# Mutating a nanobody against exopolyphosphatase

The target is exopolyphosphatase from Gammaproteobacteria.

Target sequence: MPLNESSVAKPQEIAAIDLGSNSFHMVIARVVNGALQILGRLKQRVHLAEGLDKDNYLSEEAMERGLACLSLFAERLQGFSPDSVRIVGTHTLRLAVNSEEFLSRAKHILPYPSKLFPVRKKHA

Starting nanobody, numbered sequentially rather than by an antibody scheme: EVKLVESGGGLVQPGGSLRLSCAASGSILIFILLGWYRQTPGKQRDLVADILISGSTSYGDSVKGRFTISRDNTKNTVYLQMNSLKPEDTAVYYCYGFSFDGRDYWGQGTQVTVSS

Co-folded model of the target and the binder:
């Protein structure tokens, strides 16, 4: 029978990455006594929304800016387990017709679960 | 299990203001994203505003400049300040949260009606 109390005293460290319209953000935090303690923040201006054309396609140049930012975040995340990082995408990536191409390329740099938050949601 | 409960809805005249509250039954620090969606009959839920754990906010185009989302971690509550209300803002407003463990949470909704 495993002895989880005696072997599990390490703090849980988590990271959340926000793929925003103008900037990508990363927050690194630890849960202590049921409260979140922020350990670090990174922010990089990417100007993703400026890369949308009139038909809502992200340009290759905008994708490259985003991917370069994710590479910097990946350096900070060395040693994190796959289940400790979450990536969320918001308005610009929801609008982009080719957002799945970006997310697929991003997964090669940051192989963690990602979720897009749509402008419109069905009721569960 | 954490539950989200909205309050502050009601009837208000055009040009008026309301503040919606969404109280969590536990710590809101489990949420990567908290936000508000709204729904009129026969339509999908539309994004009104969200706030990420980073502090970043975003707004639906129709509410930018009129609505402000905020959070109070000590009260485990997220707020939506709604100013310059229009009849088009009439809807059921739902609190939404996405937790780090990958779960979606929805409140039961609060009715906002903007009418003279």
């Amino acid at each position: 029978m495993p002895l989880n109390e005696s072997s599990v005293a390490k703090p849980q460290e988590i990271a959340a990455i926000d793929l925003g319209s103008n900037s990508f953000h990363m927050v690194i935090a630890r849960v202590v006594n049921g409260a979140l303690q922020i350990l670090g923040r990174l922010k990089q201006r990417v100007h993703l929304a400026e890369g949308l054309d009139k038909d809502n396609y992200l340009s290759e140049e905008a994708m490259e800016r985003g991917l370069a930012c994710l590479s910097l975040f990946a350096e900070r995340l060395q040693g994190f387990s796959p289940d400790s990082v979450r990536i969320v995408g918001t308005h610009t990536l929801r609008l982009a017709v080719n957002s799945e191409e970006f997310l697929s390329r991003a997964k090669h740099i940051l192989p963690y679960p990602s979720k897009l938050f749509p402008v419109r949601k069905k009721h569960a | 299990e954490v539950k989200l409960v909205e309050s502050g809805g009601g009837l208000v005249q055009p040009g008026g203001s309301l503040r919606l509250s969404c109280a969590a039954s536990g710590s809101i620090l489990i949420f990567i994203l908290l936000g508000w969606y709204r729904q009129t009959p026969g339509k999908q839920r539309d994004l009104v505003a969200d706030i990420l754990i980073s502090g970043s906010t975003s707004y639906g185009d129709s509410v930018k400049g009129r609505f402000t989302i905020s959070r109070d971690n000590t009260k485990n509550t997220v707020y939506l300040q709604m100013n310059s209300l229009k009849p088009e803002d009439t809807a059921v407003y739902y609190c939404y949260g996405f937790s780090f463990d990958g779960r979606d949470y929805w409140g039961q909704g609060t009715q906002v009606t903007v009418s003279s």

All structures and changes in binding described here are computed predictions, not laboratory measurements.

## L52H and I53Y

With L52H and I53Y in CDR2, the variant ranks lower than the starting design, which remains the template. Leu52 lies against the target's Asp18, and histidine extends that contact to Val88 and Thr90. Tyrosine at 53 keeps target Val27 and adds Leu36 and Ile38. The rings reach more surface, but the backbone hydrogen bond between binder Ser54 and target Arg41 disappears, so accommodating them may strain the loop.

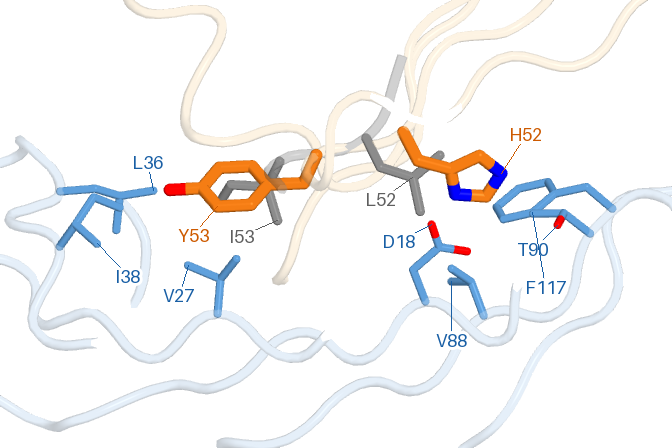
L52H and I53Y near target Asp18, Val27, Leu36 and Val88, with old side chains in gray, new ones in orange and target residues in blue. Throughout, dashed lines are the polar contacts of just the one model drawn; the text counts only contacts that most of the models share.

## S27G, I53R and S56R

The predicted effect of S27G in CDR1, with I53R and S56R in CDR2, is strongly negative. In the template, Ser27 grazes target Gly34, Ile53 rests on target Val27, and Ser56 hydrogen-bonds to target Asp18. The variant cannot be placed reliably, so its contacts are unknown. A charged arginine facing a nonpolar valine is one plausible problem.

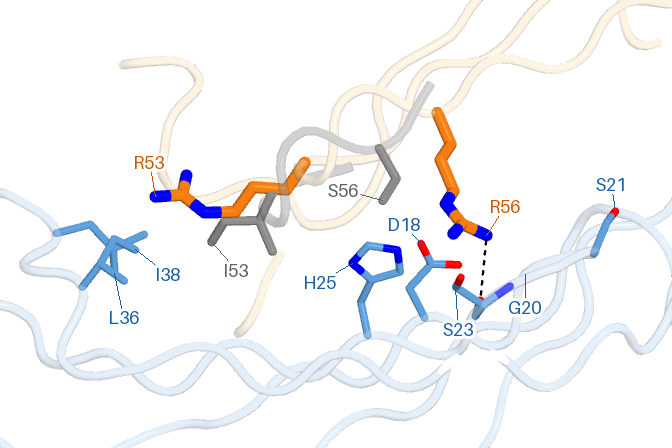
I53R and S56R, with target Asp18, His25, Leu36 and Ile38.

## L34M and D101S

Combining L34M in CDR1 with D101S in CDR3 gives a variant that ranks lower. Neither leucine nor methionine at 34 makes a consistent contact with the target, and residue 101 keeps its backbone hydrogen bond to target Arg86. The contacts do not explain the drop.

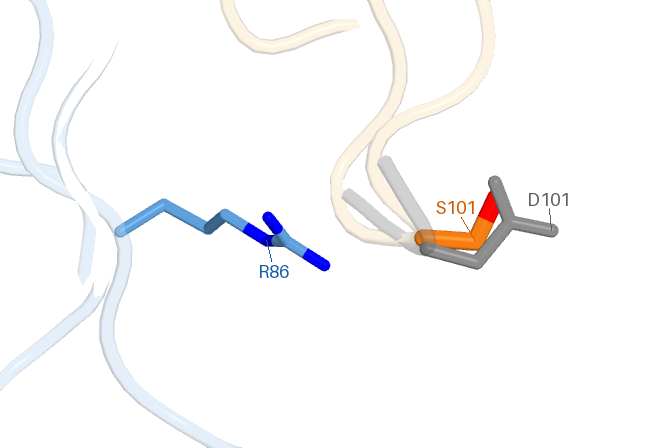
D101S beside target Arg86.

## L29W and Y96D

L29W in CDR1 and Y96D in CDR3 together rank far lower. Tryptophan keeps the contact of Leu29 with target Leu36 and adds Ala35, but aspartate gives up the packing of Tyr96 against target Phe117 and Lys121. The nanobody shifts, losing backbone hydrogen bonds from its framework to target Val119 and Lys121, as well as the bond from its Ser56 to target Asp18. Either the added bulk or a charge beside an aromatic surface could be responsible.

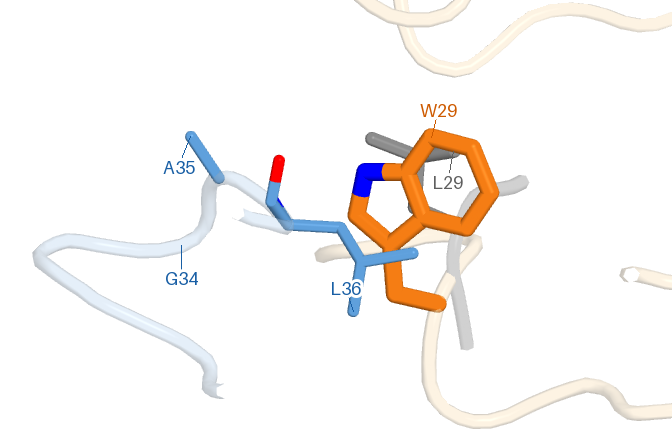
L29W by target Gly34, Ala35 and Leu36.

## I53L, S58N and F98Y

For I53L and S58N in CDR2, with F98Y in CDR3, the predicted effect is positive, and this variant becomes the template. Leu53 still covers target Val27 and takes over from binder Ser54 the backbone hydrogen bond to target Arg41. Asn58 reaches target Thr90, where serine had no regular partner. Tyr98 sits against target Val88, Lys115 and Phe117 just as phenylalanine did, and its hydroxyl may suit a greasy patch with a charged rim.

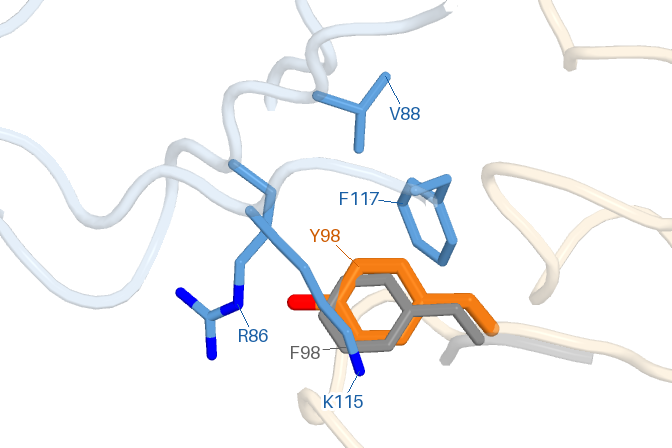
F98Y among target Arg86, Val88, Lys115 and Phe117.

## I32L, S54G and Y98V

The variant carrying I32L, S54G and Y98V, one in each CDR, ranks far lower. Leu32 keeps target Ala16 and Arg86 but loses Val88, and Val98 retains only target Phe117. Gly54 gives up serine's hydrogen bond to target Asp18 and its contact with His25. The pose moves, and the framework's backbone bonds to target Val119 and Lys121 break. Uncovering the target's Val88 from both sides probably contributes.

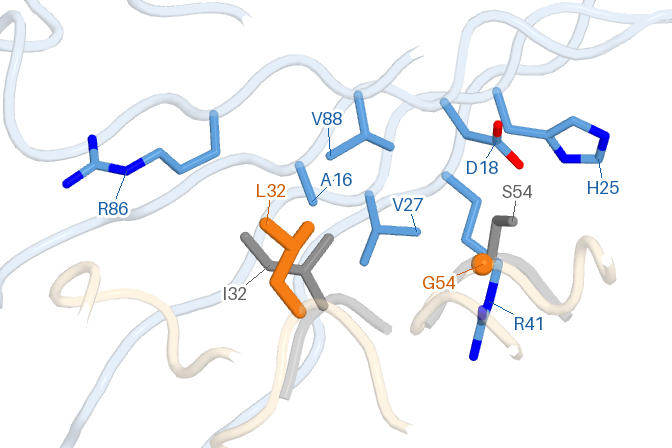
I32L and S54G, with target Ala16, Asp18, His25, Arg86 and Val88.

## S56K

On its own, S56K in CDR2 ranks higher and is carried into the template. Serine's hydrogen bonds to target Asp18 and His25 give way to a salt bridge with Asp18, and this charge pairing is the likely source of the gain. The framework also rearranges. Its Tyr37 moves from target Lys121 to Pro118 and Val119, hydrogen-bonding to the latter's backbone, while its Arg45 and Asp46 lose their bonds to target Lys121 and Arg120.

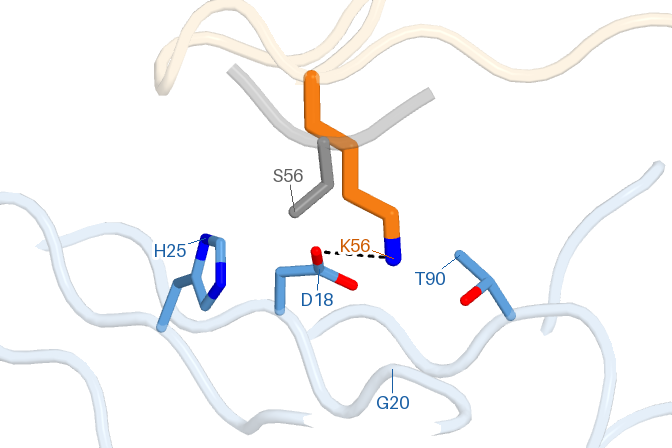
S56K near target Asp18, Gly20, His25 and Thr90.

## L53Y, S54N and G102A

Together, L53Y and S54N in CDR2 and G102A in CDR3 have a large negative predicted effect. Residue 53, which in this template leans on target Leu36, moves to Ala16 and Val27, while Asn54 only skims target Asp18 and His25. Ala102 now presses against target Arg86, and binder Phe100 loses its packing there. Both loops may be short of room, though no single mutation can be blamed.

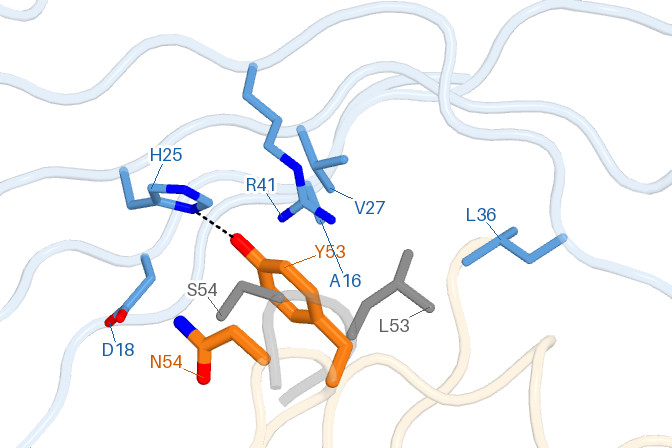
L53Y and S54N, with target Ala16, Asp18, His25, Val27 and Leu36.

## G102R

G102R alone ranks far lower. The CDR3 glycine only brushes target Arg86, whereas arginine brings a second positive charge close to it, making repulsion the natural explanation. Farther away, binder Tyr37 lets go of target Pro118 and Val119, and binder Leu47 engages Val119 instead.

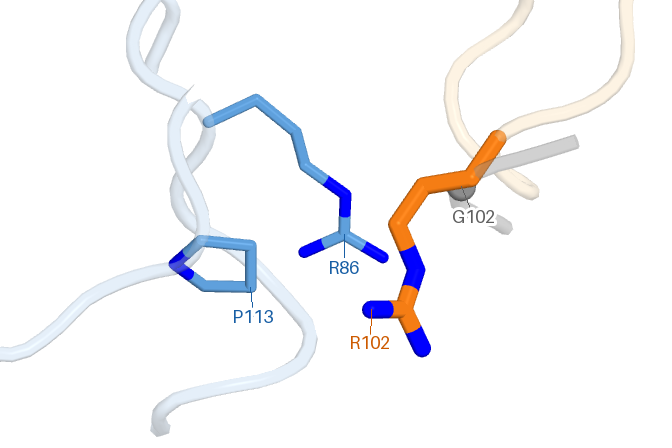
G102R with target Arg86 and Pro113.

## L33Y, S54V and F100E

The predicted effect is negative when L33Y, S54V and F100E are combined. Tyr33 in CDR1 meets target Phe117 as leucine did, and Val54 settles more closely on target His25 and Val27. In CDR3, Phe100 spans target Ile14, Ala15, Ala16 and Arg86, but glutamate keeps only the Ile14 contact and the backbone bond to Arg86. A carboxylate is probably a poor cover for this largely nonpolar strand surface.

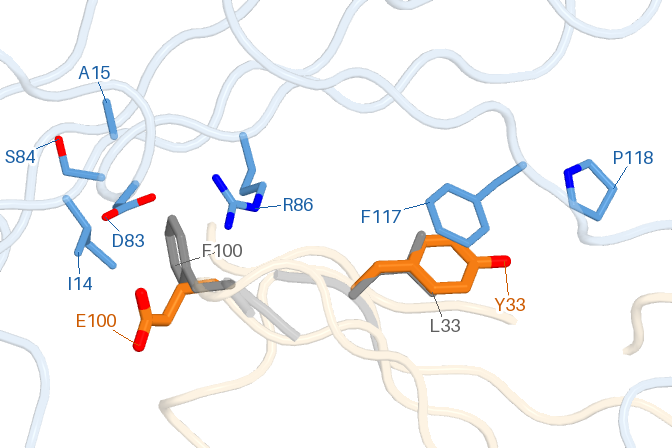
F100E and L33Y, with target Ile14, Ala15, Arg86 and Phe117.

## L29I, S54E and Y98G

A variant with L29I, S54E and Y98G ranks far lower, and no dependable binding mode emerges for it. In the template, Leu29 touches target Ala35 and Leu36, Ser54 lies lightly by target His25, and Tyr98 covers target Val88, Lys115 and Phe117. Glycine removes that ring entirely, and glutamate at 54 could bring a like charge near target Asp18. Either might disrupt the interface.

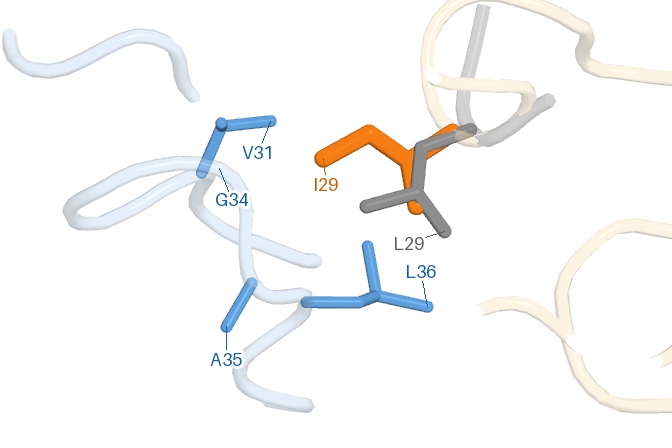
L29I near target Val31, Gly34, Ala35 and Leu36.

## K56S and Y96V

K56S with Y96V ranks higher, and the pair becomes the new template. Position 56 returns to serine, exchanging the salt bridge with target Asp18 for a hydrogen bond. Val96 no longer reaches target Phe117 and Val119 as tyrosine did. Meanwhile Leu53 regains its backbone bond to target Arg41, and Phe100 trades packing against target Arg86 for Leu36.

Since the reversion undoes an earlier gain, Y96V is the likely contributor: it is the only difference from the template before S56K. A smaller side chain at the base of CDR3 may let the loops seat better.

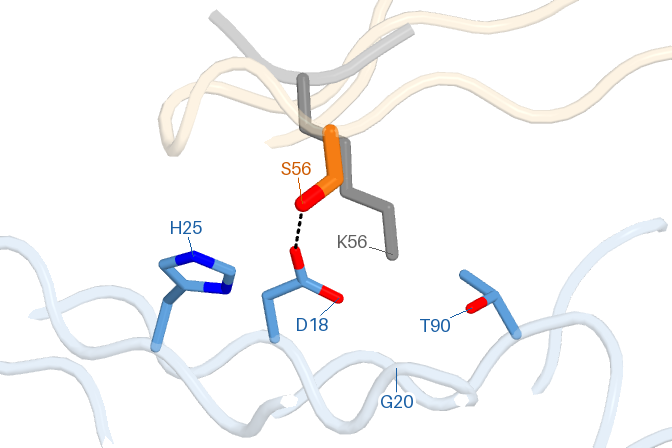
K56S with target Asp18, Gly20, His25 and Thr90.

## D50E and S54K

The CDR2 pair D50E and S54K has a strongly negative predicted effect. Asp50 has no stable partner on the target, whereas glutamate reaches its Thr90 and forms a salt bridge with its Arg94. Lys54 turns serine's hydrogen bond to target Asp18 into a salt bridge. Yet the nanobody shifts, separating its Tyr37, Leu47 and Leu52 from their respective interactions with target Val119, Pro118 and Thr90. The longer side chains seem to pair their charges at the expense of the overall fit.

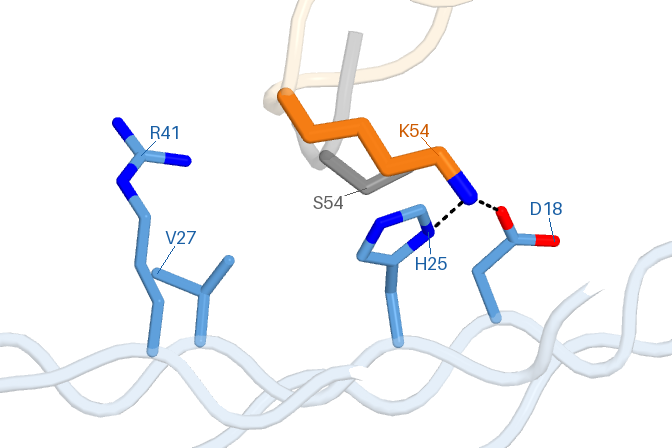
S54K among target Asp18, His25, Val27 and Arg41.

## Y98E

With Y98E as its only mutation, the variant ranks far lower. Glutamate stays in touch with target Phe117 but loses Val88 and Lys115, forming no salt bridge with the lysine. Binder Leu29 and Leu47 also come away from target Leu36 and Pro118, and Leu53 loses its bond to target Arg41. Such scattered losses suggest that the ring anchors the whole interface.

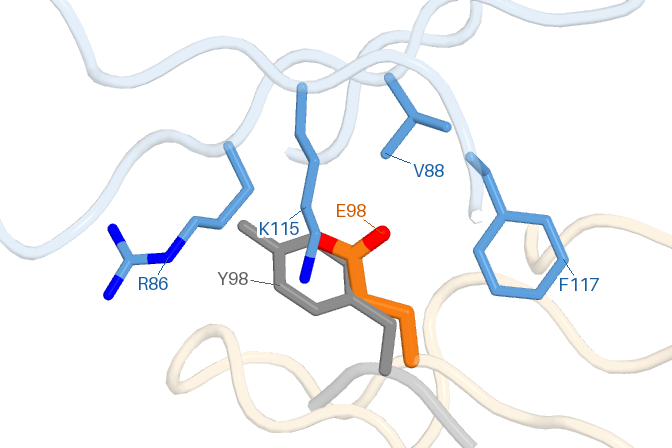
Y98E facing target Arg86, Val88, Lys115 and Phe117.

## Y98F

The predicted effect of the reversion Y98F is negative. Both rings contact target Val88, Lys115 and Phe117, so the contacts offer no explanation. The comparison does isolate the hydroxyl as favorable in this template, which suggests that F98Y contributed to the earlier gain.

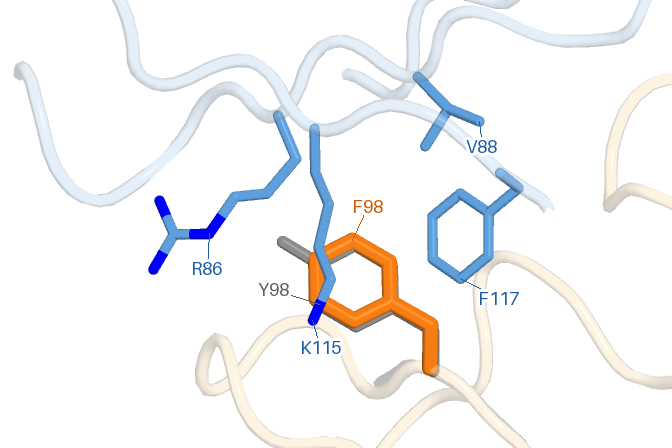
Y98F with target Arg86, Val88, Lys115 and Phe117.

## L53P, Y98K and F100L

L53P, Y98K and F100L together rank far lower. No trustworthy placement is found, so any explanation rests on the old contacts. Proline could distort the CDR2 backbone where it bonds to target Arg41, lysine replaces a ring with a positive charge near target Lys115, and leucine offers less surface to target Ile14, Ala15, Ala16 and Leu36.

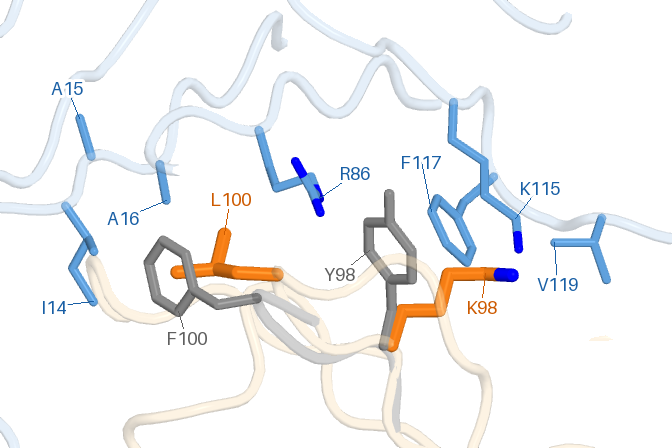
Y98K and F100L laid onto the template's pose, with target Ile14, Ala16, Arg86, Lys115 and Phe117.

## L29W, L52E and Y98F

For the combination of L29W, L52E and Y98F, the predicted effect is sharply negative. Trp29 loses hold of target Leu36, while Phe98 keeps tyrosine's partners. Glu52 abandons leucine's contacts with target Val88 and Thr90 and hydrogen-bonds to target His25, with its charge close to that of Asp18. The pose changes and the bonds to target Val119 and Arg41 are lost. Repulsion between the acids plausibly adds to the cost already seen for Y98F.

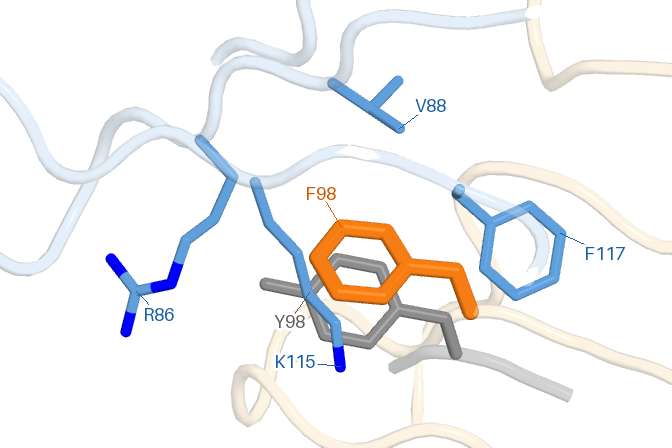
The Y98F site, with target Arg86, Val88, Lys115 and Phe117.

## S56F

The single mutation S56F ranks far lower. Phenylalanine cannot make serine's hydrogen bond to target Asp18 and lies against His25 and Arg41 instead. The nanobody moves, finding new contacts but losing those of its Tyr37, Leu47 and Leu52 with target Val119, Pro118 and Thr90. Serine and lysine both offer the aspartate a polar partner, which this position appears to need.

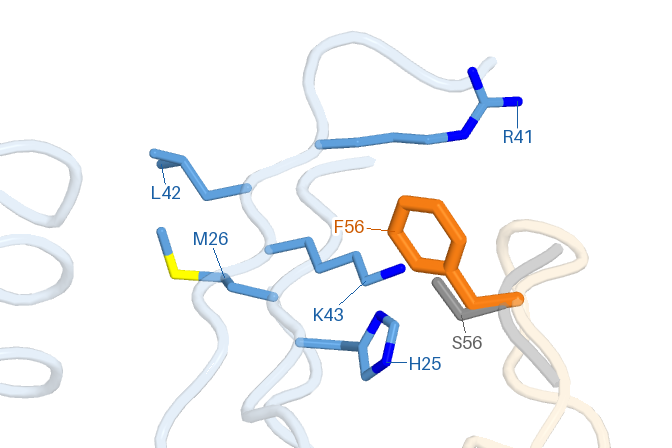
S56F near target His25, Arg41 and Lys43, with the template laid onto the variant's pose.

## The design with I53L, S58N, Y96V and F98Y

The best design overall is the template established by K56S and Y96V. It differs from the start by I53L, S58N, Y96V and F98Y, ranks far higher, and has a confidently predicted interface.

Final sequence: EVKLVESGGGLVQPGGSLRLSCAASGSILIFILLGWYRQTPGKQRDLVADILLSGSTNYGDSVKGRFTISRDNTKNTVYLQMNSLKPEDTAVYYCVGYSFDGRDYWGQGTQVTVSS

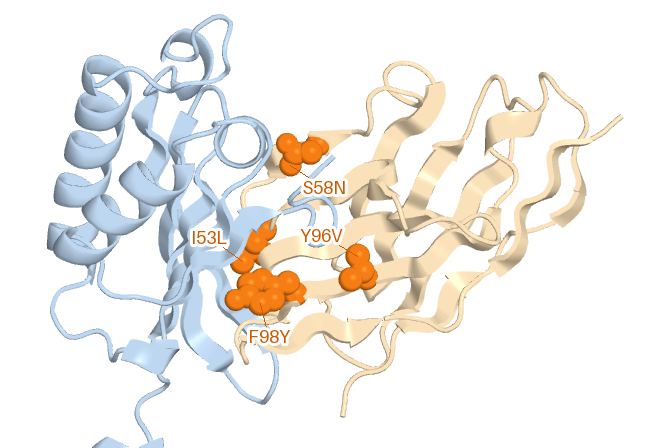
The final complex, with the target in pale blue, the binder in pale orange and side chains that differ from the start as orange spheres.

## What this target wants from a binder

The predictions favor nonpolar cover over the target's strands. The clearest preference is for an aromatic ring at binder position 98, tyrosine ahead of phenylalanine, against target Val88, Lys115 and Phe117. Binder Phe100 covers target Ile14 to Ala16, and the nanobody's Leu29, Ile32, Leu33, Leu52 and Leu53 extend the hydrophobic face, although these positions are mutated only in combinations. At 96, valine is favored over tyrosine despite making no lasting contact.

Around this core, the predictions favor polar partners for target Asp18: serine at binder position 54, and serine or lysine at 56. The final model also holds target Arg41, Arg86 and Val119 through hydrogen bonds involving backbone atoms, made by binder Leu53, Phe100 and Tyr37 respectively, and pairs binder Asp104 with target Lys115.

On the evidence of single mutations, avoid glutamate at 98, phenylalanine at 56 and arginine at 102. Combined mutations also argue, less directly, against acids at 52 and 100, nonaromatic residues at 98 and replacing Ser54. An added contact or salt bridge is not enough in itself, since every variant that shifts the nanobody's pose ranks far lower.